# Changing a nanobody against an Hpt domain-containing protein

The target is an Hpt domain-containing protein: MPVFSRIKVTVEPEIYELVPVFMESLSSELAIMANCAEDRDYELMREMLHSSKGAALTFGFTVYAAELEVLHQHTLDRAEDEIRIVLIKLRKLLDNCVFIPAS

The starting nanobody, numbered sequentially along its chain: QVQLQESGGGSVQAGGSLRLSCVASGSISSIYRMDWYRQAPGKQRELVAGIYSEGFIYYGDFVKGRFTISRDNAKNTVYLQMDSLKPEDTAVYYCAANVLGPSGTAYEYWGHGTQVTVSS

Backbone model:
Amino acid sequence: MPVFSRIKVTVEPEIYELVPVFMESLSSELAIMANCAEDRDYELMREMLHSSKGAALTFGFTVYAAELEVLHQHTLDRAEDEIRIVLIKLRKLLDNCVFIPAS
Amino acid sequence: QVQLQESGGGSVQAGGSLRLSCVASGSISSIYRMDWYRQAPGKQRELVAGIYSEGFIYYGDFVKGRFTISRDNAKNTVYLQMDSLKPEDTAVYYCAANVLGPSGTAYEYWGHGTQVTVSS
Repeated sequence: MPVFSRIKVTVEPEIYELVPVFMESLSSELAIMANCAEDRDYELMREMLHSSKGAALTFGFTVYAAELEVLHQHTLDRAEDEIRIVLIKLRKLLDNCVFIPAS
Repeated sequence: QVQLQESGGGSVQAGGSLRLSCVASGSISSIYRMDWYRQAPGKQRELVAGIYSEGFIYYGDFVKGRFTISRDNAKNTVYLQMDSLKPEDTAVYYCAANVLGPSGTAYEYWGHGTQVTVSS
């Protein structure tokens, strides 16, 4: 379990109400990427990580976007062990974040 | 541009403790996350623990409270306190740092590793 309870993400107030839909989308896409890693479907993997990265940047979840960029590099290298590890980090970020509207 | 140096490995009896250190140098201002990994011969590399610059900490599932990651920003050092060591913790432990570049590109740097050996 993490020592700190949550990672705080600041989001534009105008889109704060959309955070639940955004989080559901990231979770769904992460599940798809995990299946892609198992199936070695790197084309679909790249489609999903690009979609997730765009959404993450829009909502200010920059550390998630950074981990997706790491995933992208490991996918290009077909580095299976490294892909698995980054997917774990992405899941831990999703499970341990909280969105705070900007003042 | 980031160099990482691990230290603190060695041999210990089961139930013992070790503290690993990882010192970062070079272009360290953009490090957003530092991690510990381990790899035993013939096994896949495993995530042990990580710490984000914002202070968020996470652990691999096998850790189960036995290891603690911490950071000393003044020394650019991350520590891994390993307690209640088991023979299955025997591995080379690696430090890694992830740096966020100007356009949001992430770069990953690795240390050379330090050996931890736990005897029955």

Every structure and effect on binding here is a computed prediction, presumably a reasonable guess but never a measurement.

## Trial 1: isoleucine 57 to leucine

Ile57, in the binder's CDR2 loop, only grazes the target's Phe4. With leucine, the modelled interaction stays about the same. Leu57 is just as peripheral, so rearranging this hydrophobic side chain probably matters little. The starting nanobody remains the parent sequence.

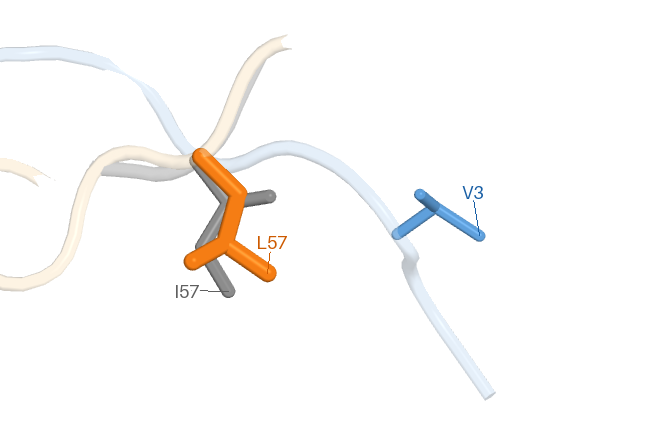
Isoleucine 57 to leucine near target Val3, with the old side chain gray, the new one orange and the target blue. Only one of the repeated predictions is pictured each time, with dashes for its possible hydrogen bonds; the text counts only contacts that most of the models share.

## Trial 2: phenylalanine 56 to tyrosine

Next door, Phe56 rests against the target's Ile7, Leu93 and Asn96. Adding a hydroxyl weakens the modelled interaction. Tyr56 hydrogen-bonds to Asn96 and keeps Ile7 but leaves Leu93, while binder Tyr32 gains contact with target Glu67. The new bond may not repay the lost hydrophobic packing.

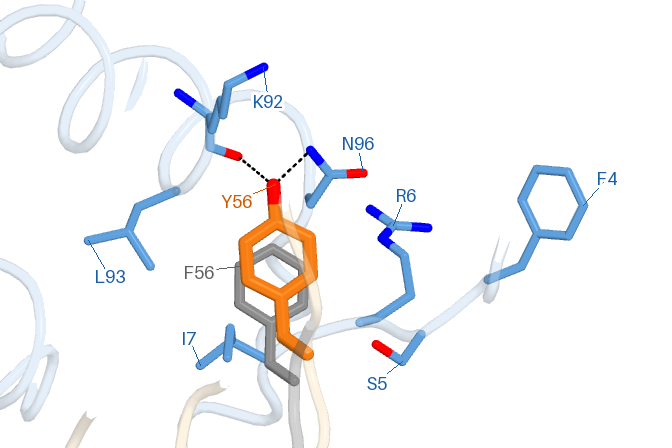
Phenylalanine 56 to tyrosine, with target residues including Ile7, Leu93 and Asn96.

## Trial 3: aspartate 35 to tyrosine

Asp35 in CDR1 forms a salt bridge with the target's Lys89. The modelled interaction gets much weaker after this change, and the nanobody has no reliable placement. A bulky, neutral ring is probably a poor substitute for a compact negative charge facing lysine.

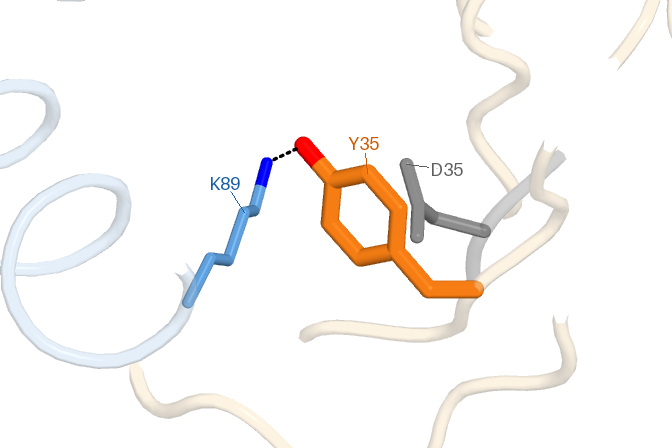
Aspartate 35 to tyrosine beside target Lys89.

## Trial 4: tyrosine 52 to phenylalanine

In CDR2, Tyr52 lies against the target's Val63 and Leu93 and hydrogen-bonds to Glu67. Removing its hydroxyl makes the modelled interaction far weaker. No trustworthy pose emerges, though the result suggests that the ring's polar tip matters here.

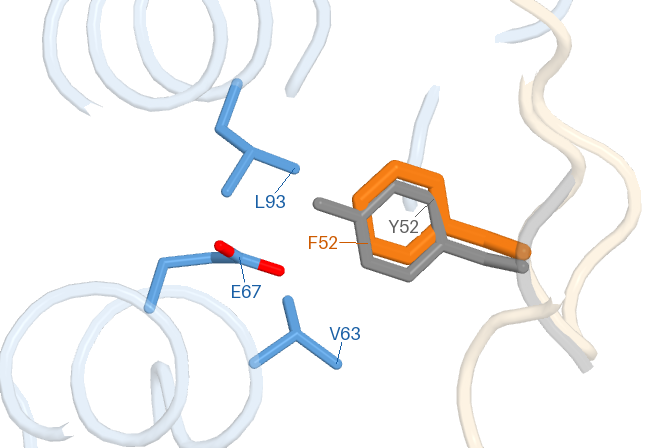
Tyrosine 52 to phenylalanine among target Val63, Glu67 and Leu93.

## Trial 5: glycine 104 to tyrosine

Gly104 in CDR3 just brushes the target's Glu69. Tyrosine gives a weaker modelled interaction, even though its ring reaches target Leu57 and Thr62. Those contacts don't explain the loss; perhaps the loop needs glycine's backbone freedom.

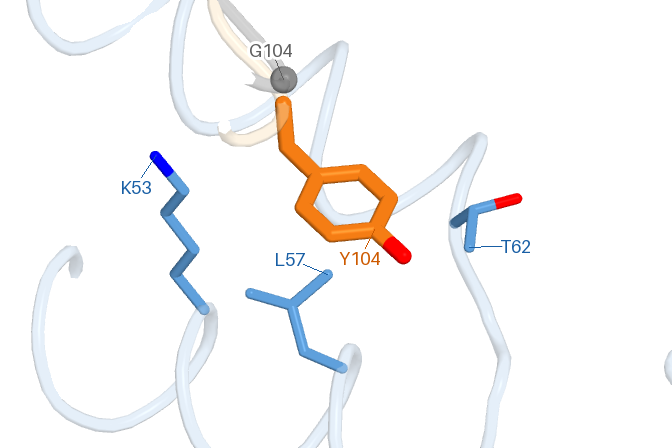
Glycine 104 to tyrosine, with target Lys53, Leu57 and Thr62.

## Trial 6: glutamate 54 to asparagine

Glu54 in CDR2 makes only glancing contact with the target's Ile7 and Val63. The modelled interaction weakens sharply with the shorter, neutral asparagine. The complex cannot be placed with confidence, and such light original contacts offer no explanation.

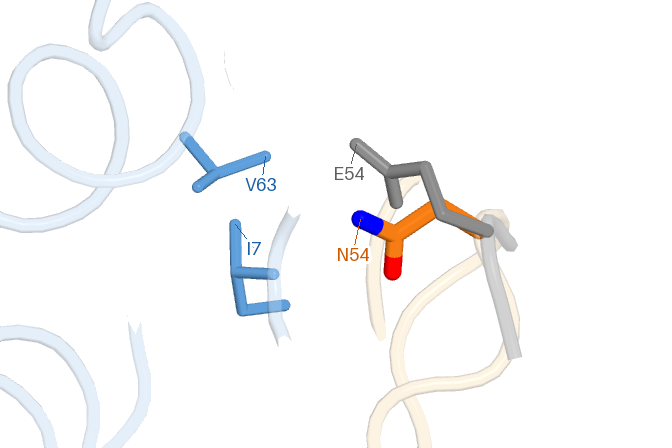
Glutamate 54 to asparagine near target Ile7 and Val63.

## Trial 7: arginine 33 to leucine

Arg33 in CDR1 forms a salt bridge with the target's Glu67 and lies against its positively charged Lys89. With leucine, the modelled interaction gets much stronger, and this becomes the parent sequence.

Leu33 keeps the packing on Lys89. Binder Tyr32 now touches and hydrogen-bonds to Glu67, and the backbone of binder Gly104 bonds to target Lys53. Relief of charge repulsion likely outweighs the lost salt bridge, especially as Glu67 finds another partner.

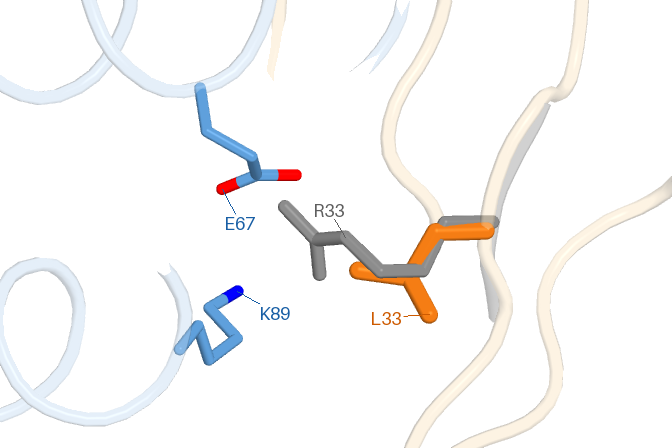
Arginine 33 to leucine, with target Glu67 and Lys89.

## Trial 8: alanine 106 to tyrosine

The small Ala106 in CDR3 sits against the target's Glu69. Here the modelled interaction gets weaker. Tyr106 contacts target Val70 and Gln73 instead, and binder Leu100 meets target Ala66. However, the binder's Tyr32 and Arg45 lose their hold on target Glu67 and Ile85, respectively. The large ring may nudge the interface out of alignment.

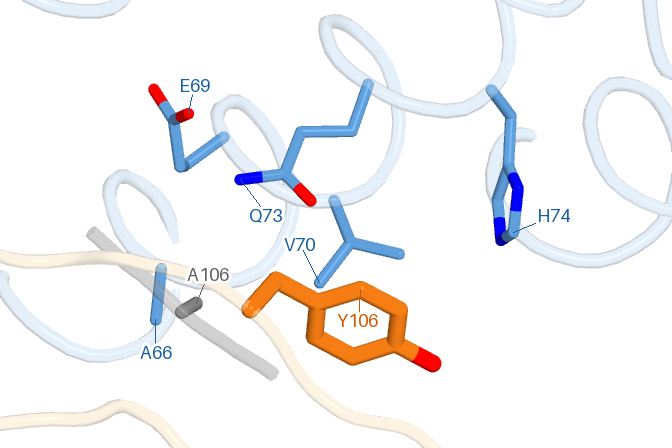
Alanine 106 to tyrosine, with target residues including Glu69, Val70 and Gln73.

## Trial 9: glutamate 54 to asparagine, alongside Leu33

In the current parent sequence, Glu54 packs against the target's Ile7. Asparagine weakens the modelled interaction in this setting too. Asn54 hardly reaches Ile7, and the hydrogen bonds from binder Tyr32 to target Glu67 and binder Gly104 to target Lys53 disappear. Glutamate's length or charge may help seat the loop.

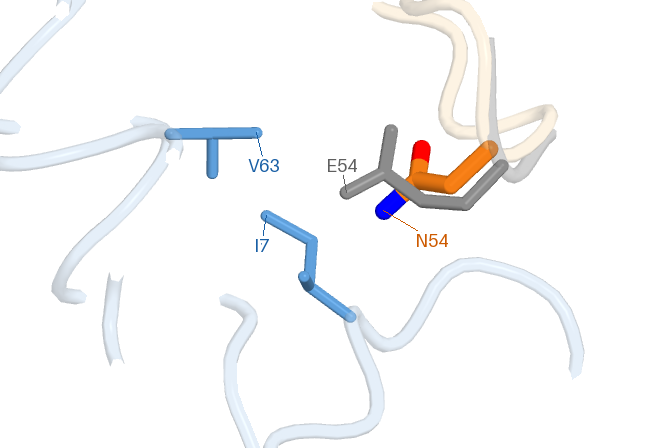
Glutamate 54 to asparagine in the Leu33 nanobody, near target Ile7 and Val63.

## Trial 10: alanine 106 to leucine

This change replaces Ala106, which touches the target's Glu69, with a branched hydrophobic residue. The result is a far weaker modelled interaction. Leu106 contacts both Glu69 and Val70, but binder Tyr32 lets go of target Glu67, and binder Gly104 loses its bond to target Lys53. As with tyrosine, extra bulk seems to cost contacts elsewhere.

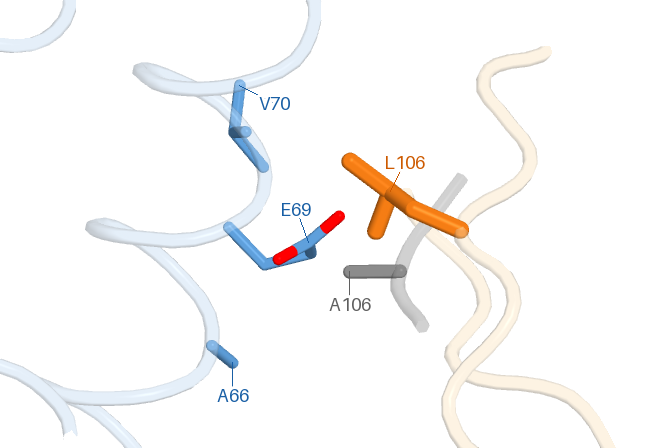
Alanine 106 to leucine beside target Ala66, Glu69 and Val70.

## Trial 11: tyrosine 32 to asparagine and tyrosine 52 to phenylalanine

Tyr32 in CDR1 covers the target's Ala66 and Glu67, hydrogen-bonding to the latter, while binder Tyr52 rests on target Val63 and Leu93. Together, the changes greatly weaken the modelled interaction.

Asn32 merely skims Ala66, and Phe52 trades Val63 for Glu67. Among other shifts, binder Glu54 leaves target Ile7, and binder Ala106 replaces Glu108 against target Val70. Losing the Tyr32 ring plausibly hurts, but Phe52 was already damaging alone, so the blame cannot be divided.

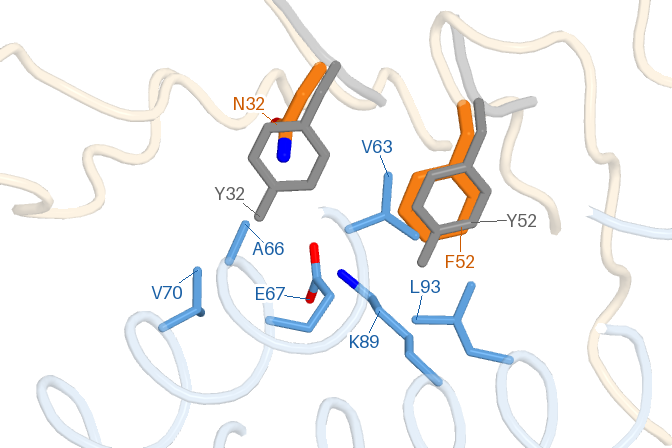
Tyrosine 32 to asparagine and tyrosine 52 to phenylalanine, with target residues including Val63, Ala66, Glu67 and Leu93.

## Trial 12: tyrosine 58 to histidine

Tyr58 in CDR2 lies along the target's Lys89 and Lys92. Histidine strengthens the modelled interaction and joins Leu33 in the parent sequence. His58 touches the same lysines, while binder Gly104 loses its bond to target Lys53, so the contacts don't account for the gain. The smaller ring may simply fit more comfortably.

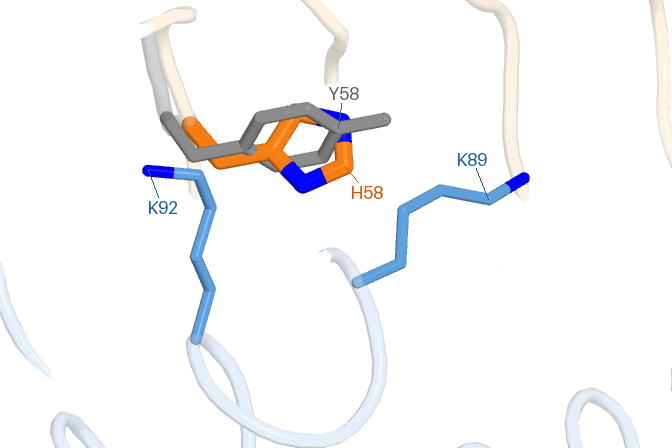
Tyrosine 58 to histidine beside target Lys89 and Lys92.

## Trial 13: phenylalanine 56 to threonine

The binder's Phe56 now spans the target's Ser5, Arg6, Ile7, Leu93 and Asn96. With threonine, the modelled interaction becomes much weaker and the pose uncertain. A small polar side chain probably cannot fill the space between the target's N-terminal stretch and its helix.

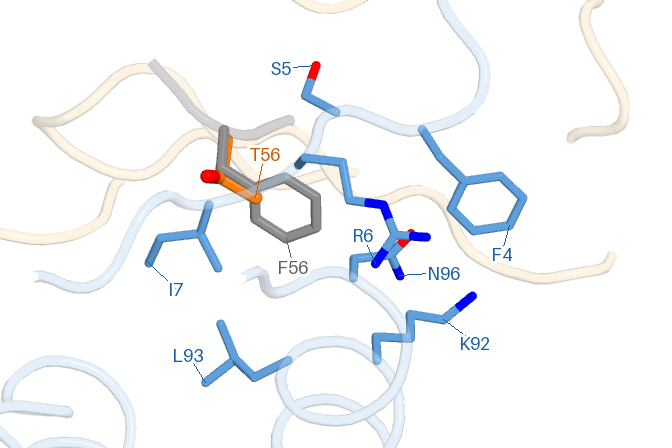
Phenylalanine 56 to threonine, with target residues including Ser5, Arg6, Ile7, Leu93 and Asn96.

## Trial 14: tyrosine 32 to aspartate and glutamate 108 to aspartate

Binder Tyr32 contacts target Ala66 and bonds to Glu67; Glu108 in CDR3 touches target Val70 and hydrogen-bonds to His74. The pair leaves the modelled interaction far weaker, with no dependable pose. Asp32 might repel Glu67, and Asp108 might fall short of His74, but neither change is tested alone.

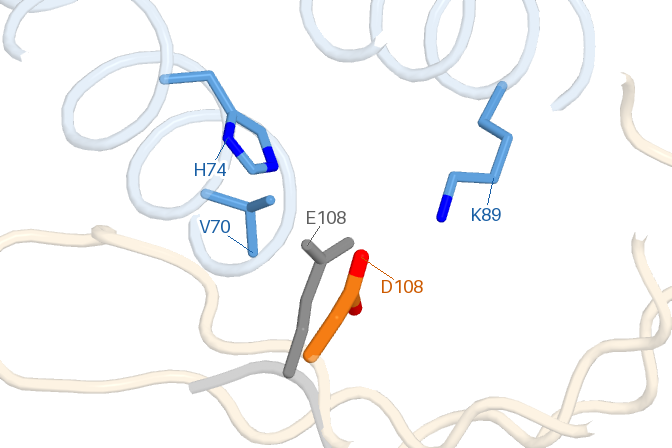
Glutamate 108 to aspartate, with the variant laid onto the earlier design's pose and target Val70, His74 and Lys89 drawn.

## Trial 15: phenylalanine 56 to tyrosine and isoleucine 57 to valine

Binder Phe56 bridges the target's Ser5–Ile7 stretch and its Leu93 and Asn96, while Ile57 has no consistent target contact. The modelled interaction gets stronger, and both changes enter the parent sequence.

Tyr56 keeps all that packing and hydrogen-bonds to target Asn96 and the backbone of Lys92. Val57 rests on target Val3, and the backbones of binder Gly55 and Val57 hydrogen-bond to that of target Phe4. Binder Leu100 also meets target Ala66.

Tyr56 alone lost Leu93 in trial 2. Valine may let the loop settle so that the hydroxyl fits without that sacrifice, although Leu33 and His58 have also arrived since then.

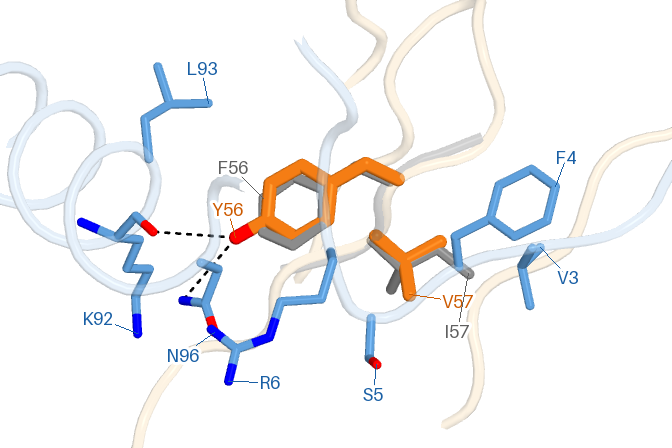
Phenylalanine 56 to tyrosine and isoleucine 57 to valine, with target residues including Val3, Phe4, Lys92, Leu93 and Asn96.

## Trial 16: tyrosine 59 to aspartate and threonine 105 to valine

Tyr59 in CDR2 hydrogen-bonds through its backbone to the target's Lys92, and Thr105 in CDR3 grazes target Glu69. This combination weakens the modelled interaction. Asp59 keeps the backbone bond, Val105 brushes Glu69 and Gln73, and binder Ala106 gains target Val70. These contacts reveal neither a cause nor which change is responsible.

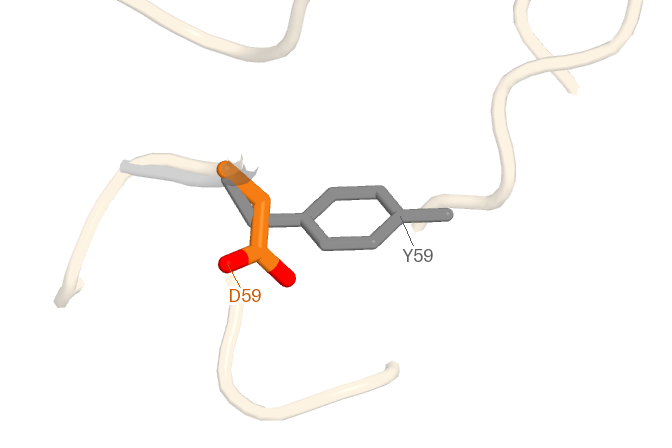
Tyrosine 59 to aspartate, with no target residue close enough to draw.

## The final design

The best design comes from trial 15 and carries Leu33, Tyr56, Val57 and His58. Its modelled interaction is much stronger than the starting nanobody's, and its interface is predicted with confidence.

The final sequence: QVQLQESGGGSVQAGGSLRLSCVASGSISSIYLMDWYRQAPGKQRELVAGIYSEGYVHYGDFVKGRFTISRDNAKNTVYLQMDSLKPEDTAVYYCAANVLGPSGTAYEYWGHGTQVTVSS

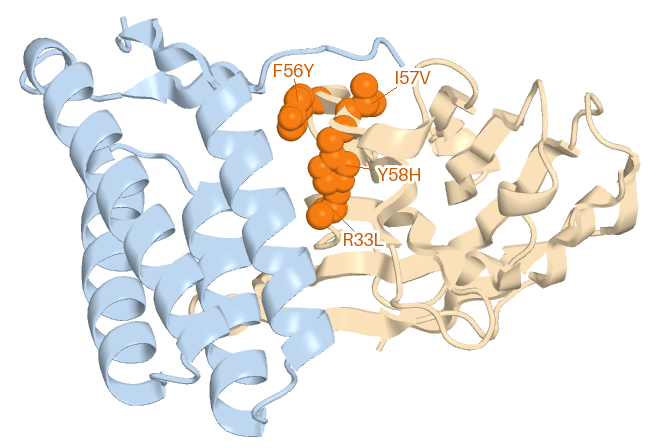
The whole final complex, with the target pale blue, the binder pale orange and the side chains that differ from the start as orange spheres.

## What this target wants from a binder

Around the target's Lys89, the predictions favor an acidic binder Asp35, a neutral, hydrophobic Leu33 and histidine over tyrosine at 58. They also favor binder tyrosines at 32 and 52, whose rings and polar tips suit the mixed surface of target Val63, Ala66, Glu67 and Leu93.

Binder position 56 appears to need an aromatic ring, with tyrosine favored in the design where Val57 pairs with the target's N-terminal backbone. Framework Tyr37, Gln44, Arg45 and Asp61 add polar contacts, though no trial tests them.

The predictions argue against a positive charge beside target Lys89, bulky side chains at binder positions 104 and 106, and asparagine in place of binder Glu54. They favor new contacts that leave the existing packing intact, along with the bond from binder Tyr32 to target Glu67.